# Shaping a nanobody against ribosomal protein L17

The site on 50S ribosomal protein L17 from Armatimonas mixes greasy and aromatic side chains with acidic and basic ones, across both helices and strands. A nanobody has to cover the nonpolar surface while leaving nearby polar groups with either water or a suitable partner.

Target sequence: MRHRIGGRQFGLASDARIALLKGLLRSMIIYKKIETTEARAKEIQPMVEKLVTRAKDDSVHSRRIARAAIGGKSASDEDIVKELFTVIAPNFKDRPGGYTRMAHKSVRRGDGAPVVVLEFVND

Starting nanobody: QVQLVETGGGLVQTGGSLRLSCKASGRTSSIIDMGWFRQAPGKERDFVAKIIIRFRTPTYADSVKGRFTISRDNASNMVYLLMNNLKPEDTAVYYCAAGTRLIAYLNPEDQFDYWGQGTQVTVSS

In silico complex, binder last:
């Protein structure tokens, strides 16, 4: 099997990768500030921002789409959808995009992977 | 500067119940989740349960599901672990832990920045 070049791993099982990304999306909404590898942050940043944009229009349809994106199956997932629509998205009503920022923090022990903080902007 | 103090440990017979309490003090507004870990003699520290403070969403280790309940009382700034149907294998020092951020690539134990001193739970036959 070939090793990944350019910071993103090729060849991960599609279901496992999707589950990982959905977990990071949930964590972004819960914690609003997460520390992760730069590669993972770059993967989820556009997904988080797409969710926020959609959540500005609070409807049954948009909540259904958000549930599907974040995993959609448990009682805690409904709390996460509610947080997205009633707390996070309203803060960005007048902003067309750029709801998150990414800042380098460190390198991970063991493999030296770049670590960043991904967080929602304030203002 | 968060301090955590556990209480409620003790000796109990198999099938019995105990309620552990953890009081958080200091800069508690930064706490995002709180949980319980346990360490039996000669064993590694194991996850038991956690709760996301804002959502009150519990997560449990498979070995305690259905028997243990984690809960929080916002008014008293307390987190509880109600342990029912206790078994000898539940014998351990139980530690309260609090986390103020998520580090996505770390083991569950390493997520938690603050730890209590532990309380002994002993389950006799």

Every structure and binding effect described here is computed, not measured. Numbering is sequential along each chain, not by an antibody scheme.

At the start, the binder's CDR1 loop meets target Tyr31, CDR2 lies against the target helices around Ile30 and Ile80, and CDR3 forms backbone hydrogen bonds with target Glu35. All mutations are in the binder, and each variant is made from and compared with the template, the best design so far.

## 1. Thr57 to Ile

What does mutating Thr57 to Ile in CDR2 do? It is predicted to be neutral, so the template stays. Threonine rests against target Ser76, and the greasier isoleucine also reaches Ile80, without a clear benefit in this setting.

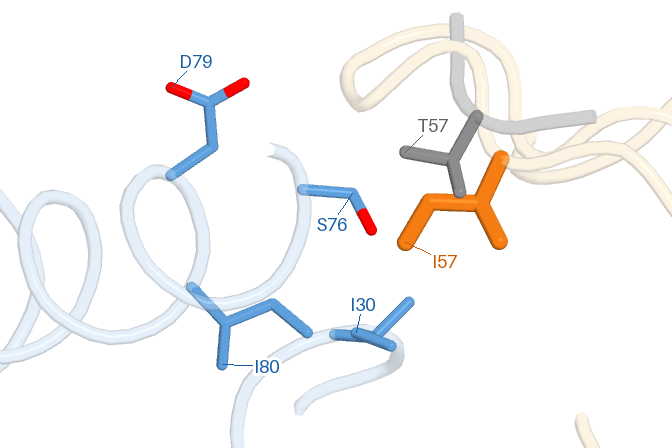
Thr57 to Ile, with the old side chain gray, the new one orange, and target Ile30, Ser76, Asp79 and Ile80 blue. The close-ups each come from a single predicted structure, whose polar contacts are dashed; the description keeps to bonds found in a majority of the models.

## 2. Ile103 to Gly

What if Ile103 in CDR3 is cut back to Gly? Predicted binding is about the same, and the mutation is not kept. Packing against target Glu35 gives way to glancing contact with Tyr31 and Lys33. The binder shifts, its Leu102 losing packing while its Arg56 gains a salt bridge to target Asp79, so losses and gains may cancel.

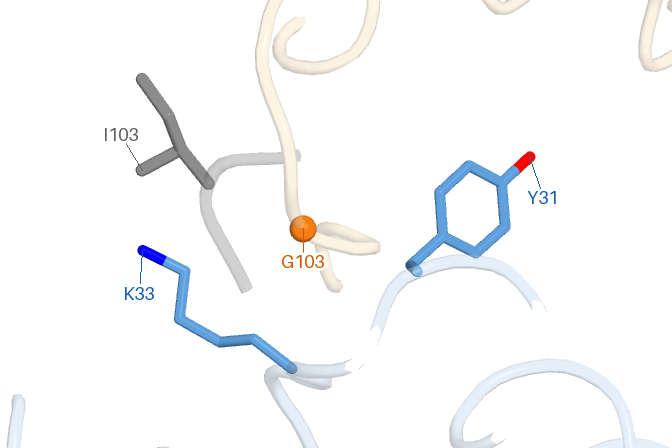
Ile103 to Gly near target Tyr31 and Lys33, with the old binder overlaid on the new pose.

## 3. Ile103 to Thr

How does Ile103 to Thr fare? It is predicted to improve binding and becomes the template. The smaller, more polar residue leaves target Glu35 for Lys33 and Ile34. As the binder moves, Ala104 meets target Tyr31 and Arg56 pairs with target Asp79, while Leu102 loses its packing and backbone bond. Unlike glycine, threonine has a side chain to pack in the shifted pose, which may explain the difference.

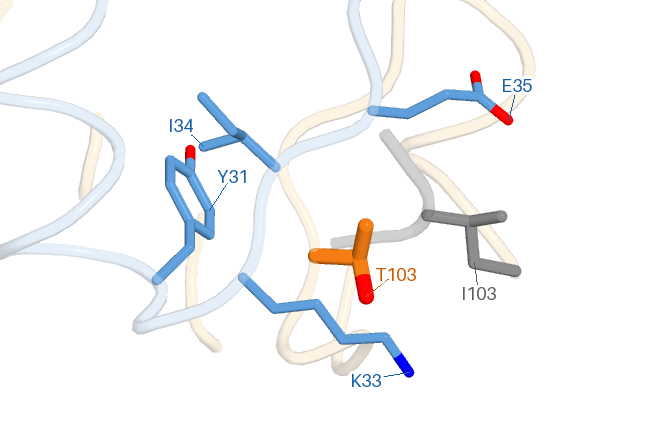
Ile103 to Thr near target Tyr31, Lys33, Ile34 and Glu35, with the old binder overlaid on the new pose.

## 4. Ile32 to Thr, Arg101 to Tyr, Leu102 to His

What follows from Ile32 to Thr in CDR1, with Arg101 to Tyr and Leu102 to His in CDR3? Predicted binding is far weaker, and the template stands. Ile32 had packed against target Tyr31, which the other two only grazed. Losing that nonpolar contact may matter, but the variant has no reliable pose and no single mutation can be blamed.

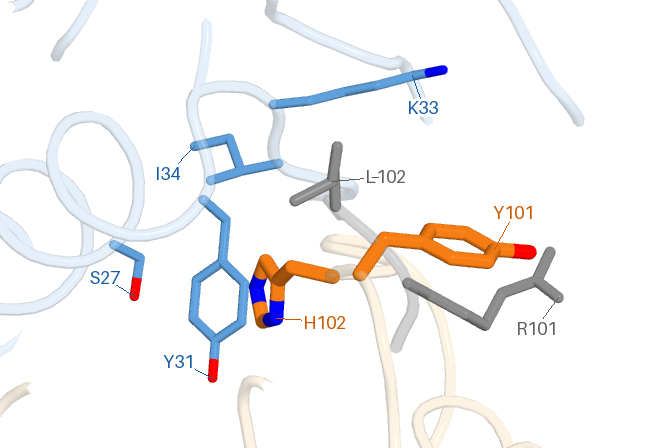
Leu102 to His and Arg101 to Tyr, placed on the template's pose near target Ser27, Tyr31, Lys33 and Ile34.

## 5. Leu106 to Gln

What is the effect of Leu106 to Gln in CDR3? It is predicted to impair binding and is dropped. Leucine lies against target Glu35 and hydrogen-bonds to it through its own backbone. Glutamine makes similar contacts with target Thr36 instead, a trade that may not repay the cost of taking its amide out of water.

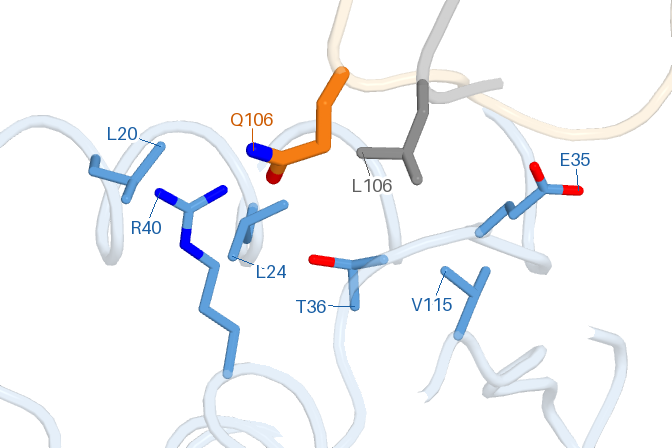
Leu106 to Gln among target Leu20, Leu24, Glu35, Thr36, Arg40 and Val115.

## 6. Asp33 to His, Ala104 to Pro, Tyr105 to Gly

What happens when Asp33 to His in CDR1 joins Ala104 to Pro and Tyr105 to Gly in CDR3? The set is predicted to be strongly deleterious and is discarded. In the template, Asp33 hydrogen-bonds to target Tyr31, Ala104 pairs with the backbone of target Lys33 and Glu35, and Tyr105 makes little contact. Proline lacks the amide hydrogen used in such pairing, making it a suspect, but the variant cannot be placed confidently and the three effects cannot be separated.

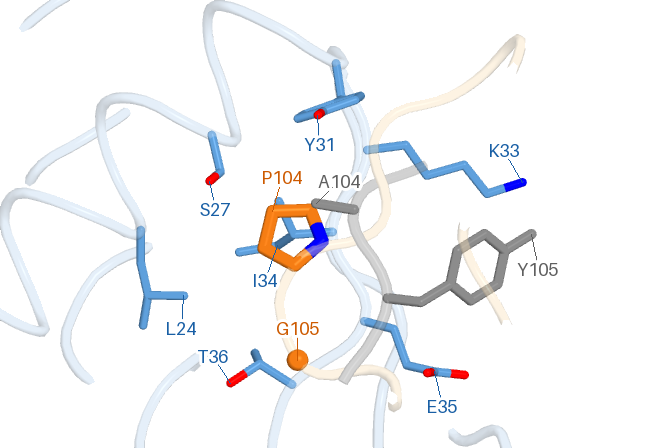
Ala104 to Pro and Tyr105 to Gly, placed on the template's pose near target Tyr31, Lys33, Ile34, Glu35 and Thr36.

## 7. Leu102 to Ile

Does Leu102 to Ile make a difference? Predicted binding is weaker, so leucine stays. Both isomers only brush target Tyr31 and Lys33, and the contacts do not explain the loss.

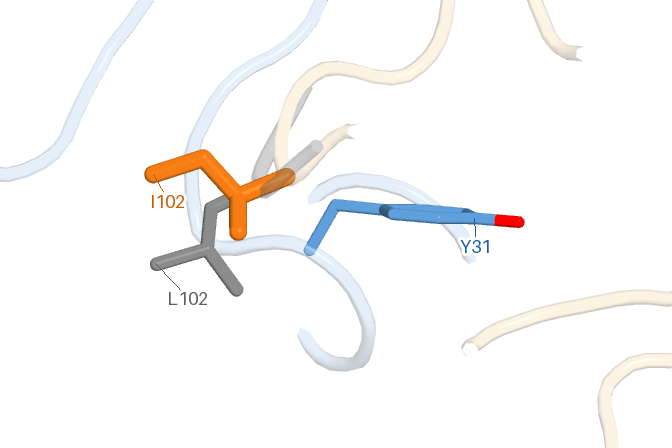
Leu102 to Ile beside target Tyr31.

## 8. Thr57 to Ile

What does Thr57 to Ile do with Thr103 in place? It is predicted to be beneficial and enters the template. Threonine here scarcely reaches target Ser76, whereas isoleucine packs against both Ser76 and Ile80. Binder Asp33 also gains packing with target Tyr31. The mutation was neutral earlier, so its value seems to depend on how the binder sits.

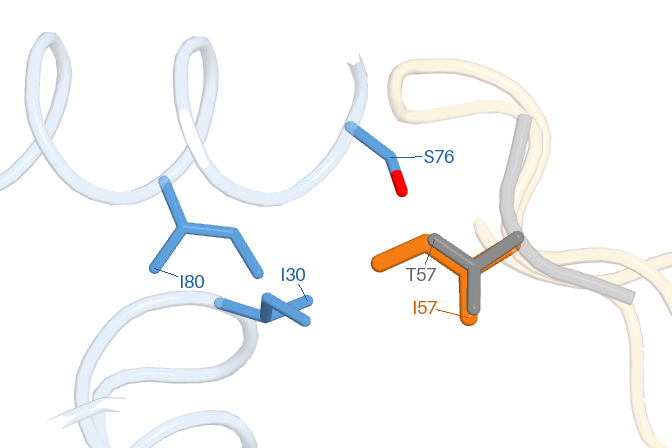
Thr57 to Ile beside target Ile30, Ser76 and Ile80.

## 9. Leu102 to Tyr

How does the interface respond to Leu102 to Tyr? The mutation is predicted to impair binding, leaving the template unchanged. Where leucine made little contact, tyrosine lies against target Ser27, Tyr31 and Ile34 and forms a backbone bond with Glu35. However, the binder moves, losing its Lys50 and Ala104 contacts with target Tyr31 and bringing its Arg101 near the similarly charged target Lys105. These costs may outweigh the new packing.

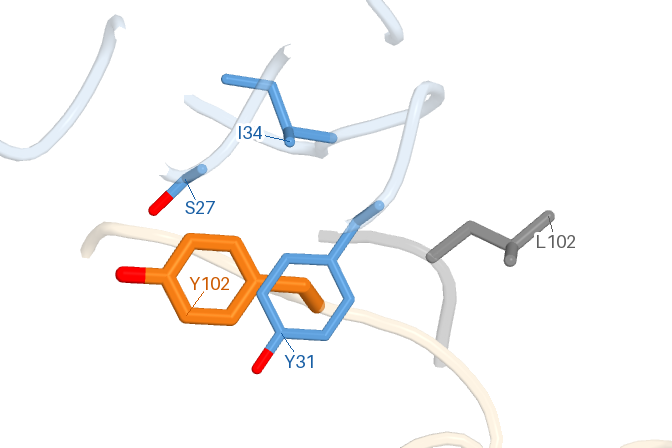
Leu102 to Tyr near target Ser27, Tyr31 and Ile34, with the old binder overlaid on the new pose.

## 10. Leu106 to Arg

What comes of Leu106 to Arg? It is predicted to be deleterious and is not kept. Contacts with target Glu35 and Val115 disappear, and the new positive charge sits near target Arg108. Together with the glutamine result, this suggests that the position prefers a nonpolar side chain in this pose.

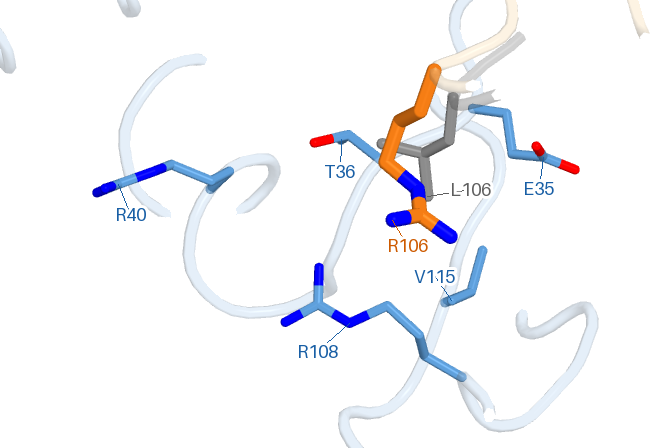
Leu106 to Arg among target Glu35, Thr36, Arg40, Arg108 and Val115.

## 11. Arg54 to Phe, Arg56 to Gly, Leu102 to Tyr

What if Arg54 to Phe and Arg56 to Gly in CDR2 accompany Leu102 to Tyr? Predicted binding is stronger, and all three join the template. Arg54 had a salt bridge to target Glu83 but lay near the positive target Lys32, whereas uncharged phenylalanine simply packs against Glu83. Position 56 has no stable contact before or after. Tyr102 repeats its contacts from variant 9, again with a shift in pose.

Since tyrosine alone was unfavorable, the CDR2 pair makes the difference, perhaps by easing charge repulsion. Their individual shares are unknown.

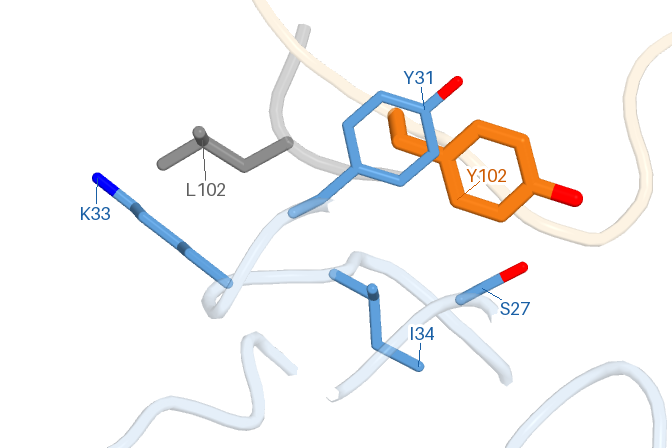
Leu102 to Tyr near target Ser27, Tyr31, Lys33 and Ile34, with the old binder overlaid on the new pose.

## 12. Ile32 to Arg, Phe55 to Leu, Tyr105 to Asn

How do Ile32 to Arg, Phe55 to Leu and Tyr105 to Asn, one in each loop, act together? They are predicted to impair binding and are set aside. Arg32 still meets target Tyr31 but brings positive charge near target Lys32. Leu55 keeps target Ile30 and Asp79 but loses Ile80 and Glu83, and Asn105 gives up target Thr36, Arg108 and Val115. Repulsion or the loss of either ring could contribute.

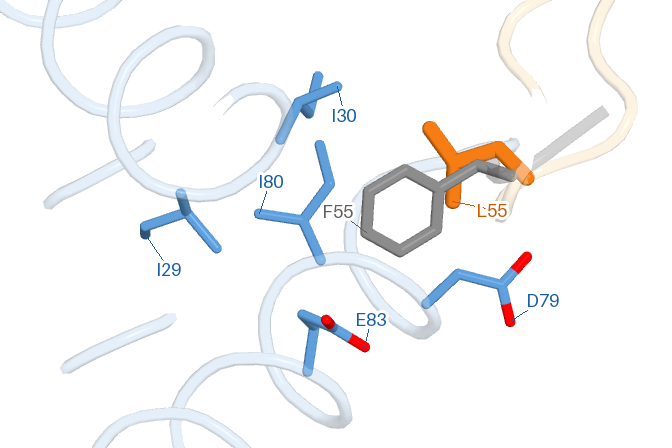
Phe55 to Leu among target Ile29, Ile30, Asp79, Ile80 and Glu83.

## 13. Tyr102 to Glu

What does Tyr102 to Glu do? Predicted binding is much weaker, so tyrosine remains. The ring's packing against target Ser27, Tyr31 and Ile34 goes, as does the backbone bond with Glu35. Glutamate only skims target Tyr31 and Lys33, and the binder shifts, taking Phe54 off target Glu83. A carboxylate is probably too costly to bury in this largely nonpolar patch.

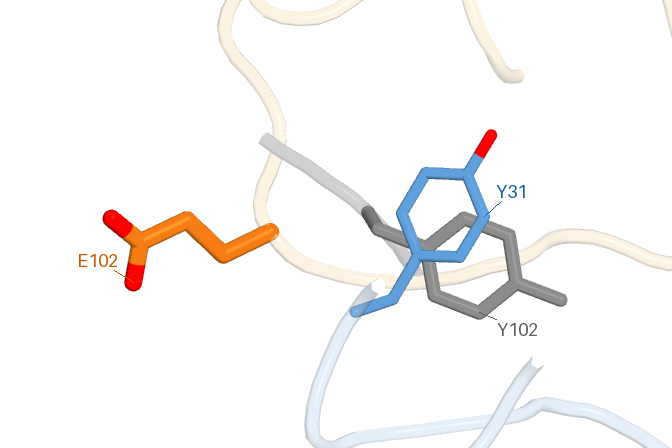
Tyr102 to Glu beside target Tyr31, with the old binder overlaid on the new pose.

## 14. Ile32 to Val, Ile52 to Trp, Tyr105 to Ala

What results from combining Ile32 to Val, Ile52 to Trp and Tyr105 to Ala? The set is predicted to impair binding severely and is rejected. In the template, Ile32 touches target Tyr31, Ile52 in CDR2 sits against target Ile30 and Tyr31, and Tyr105 covers target Thr36, Arg108 and Val115. Tryptophan may crowd its site while the smaller residues lose packing, but there is no dependable pose to check.

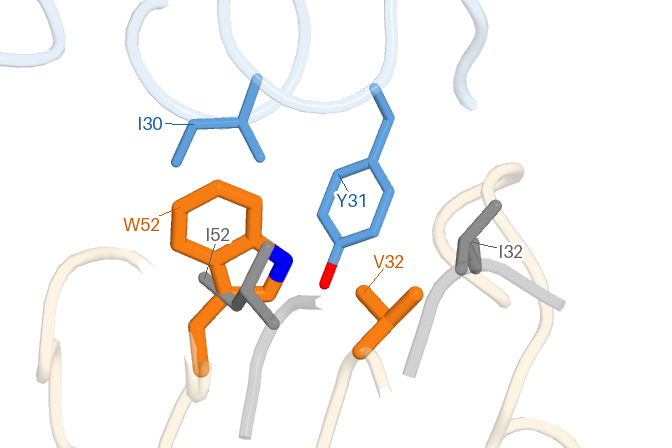
Ile52 to Trp and Ile32 to Val beside target Ile30 and Tyr31.

## 15. Ile52 to Leu

How does Ile52 to Leu fare? It is predicted to be strongly deleterious, and isoleucine is retained. The variant has no trustworthy pose, so its contacts are unknown. Leucine matches isoleucine in size but branches differently, suggesting that the fit against target Ile30 and Tyr31 depends on shape.

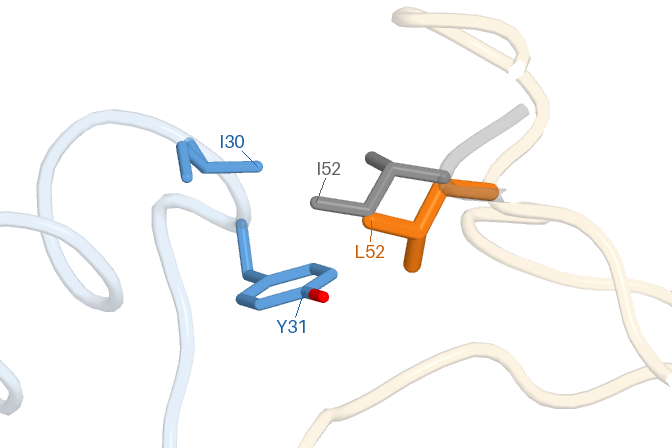
Ile52 to Leu beside target Ile30 and Tyr31.

## What the target wants from a binder

The best design is variant 11, predicted to bind far better than the start. It carries Arg54 to Phe, Arg56 to Gly, Thr57 to Ile, Leu102 to Tyr and Ile103 to Thr.

Final nanobody: QVQLVETGGGLVQTGGSLRLSCKASGRTSSIIDMGWFRQAPGKERDFVAKIIIFFGIPTYADSVKGRFTISRDNASNMVYLLMNNLKPEDTAVYYCAAGTRYTAYLNPEDQFDYWGQGTQVTVSS

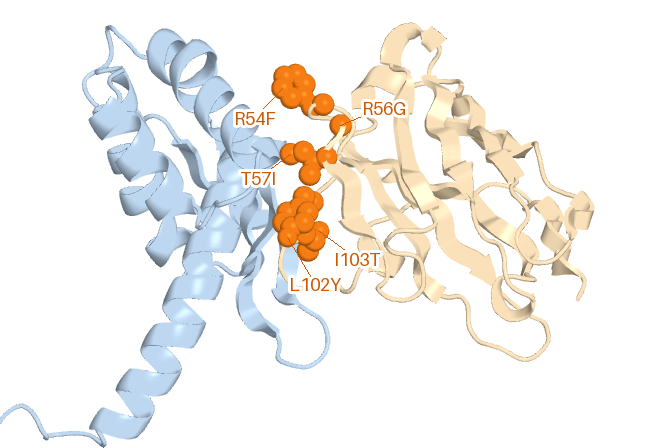
The final complex, with the target pale blue, the binder pale orange and the side chains that differ from the start as orange spheres.

The predictions favor close packing around target Ile30 and Tyr31, supplied by binder Ile32, Ile52 and Tyr102, with a hydrogen bond from Asp33. Tyr102 is part of an improvement only alongside the mutations at 54 and 56. Along the target helix from Ser76 to Glu83, they favor aromatic or aliphatic side chains, as in binder Phe54, Phe55 and Ile57. At the strands, they favor a CDR3 whose backbone pairs with target Glu35 at binder positions 102 and 104, with a small polar Thr103 and a Tyr105 ring that reaches target Val115.

They disfavor reshaping binder Ile52, an acid at 102, and glutamine or arginine at 106. Proline at 104, removal of the rings at 55 and 105, and positive charge near target Lys32 also look unfavorable, though that evidence comes only from combined mutations.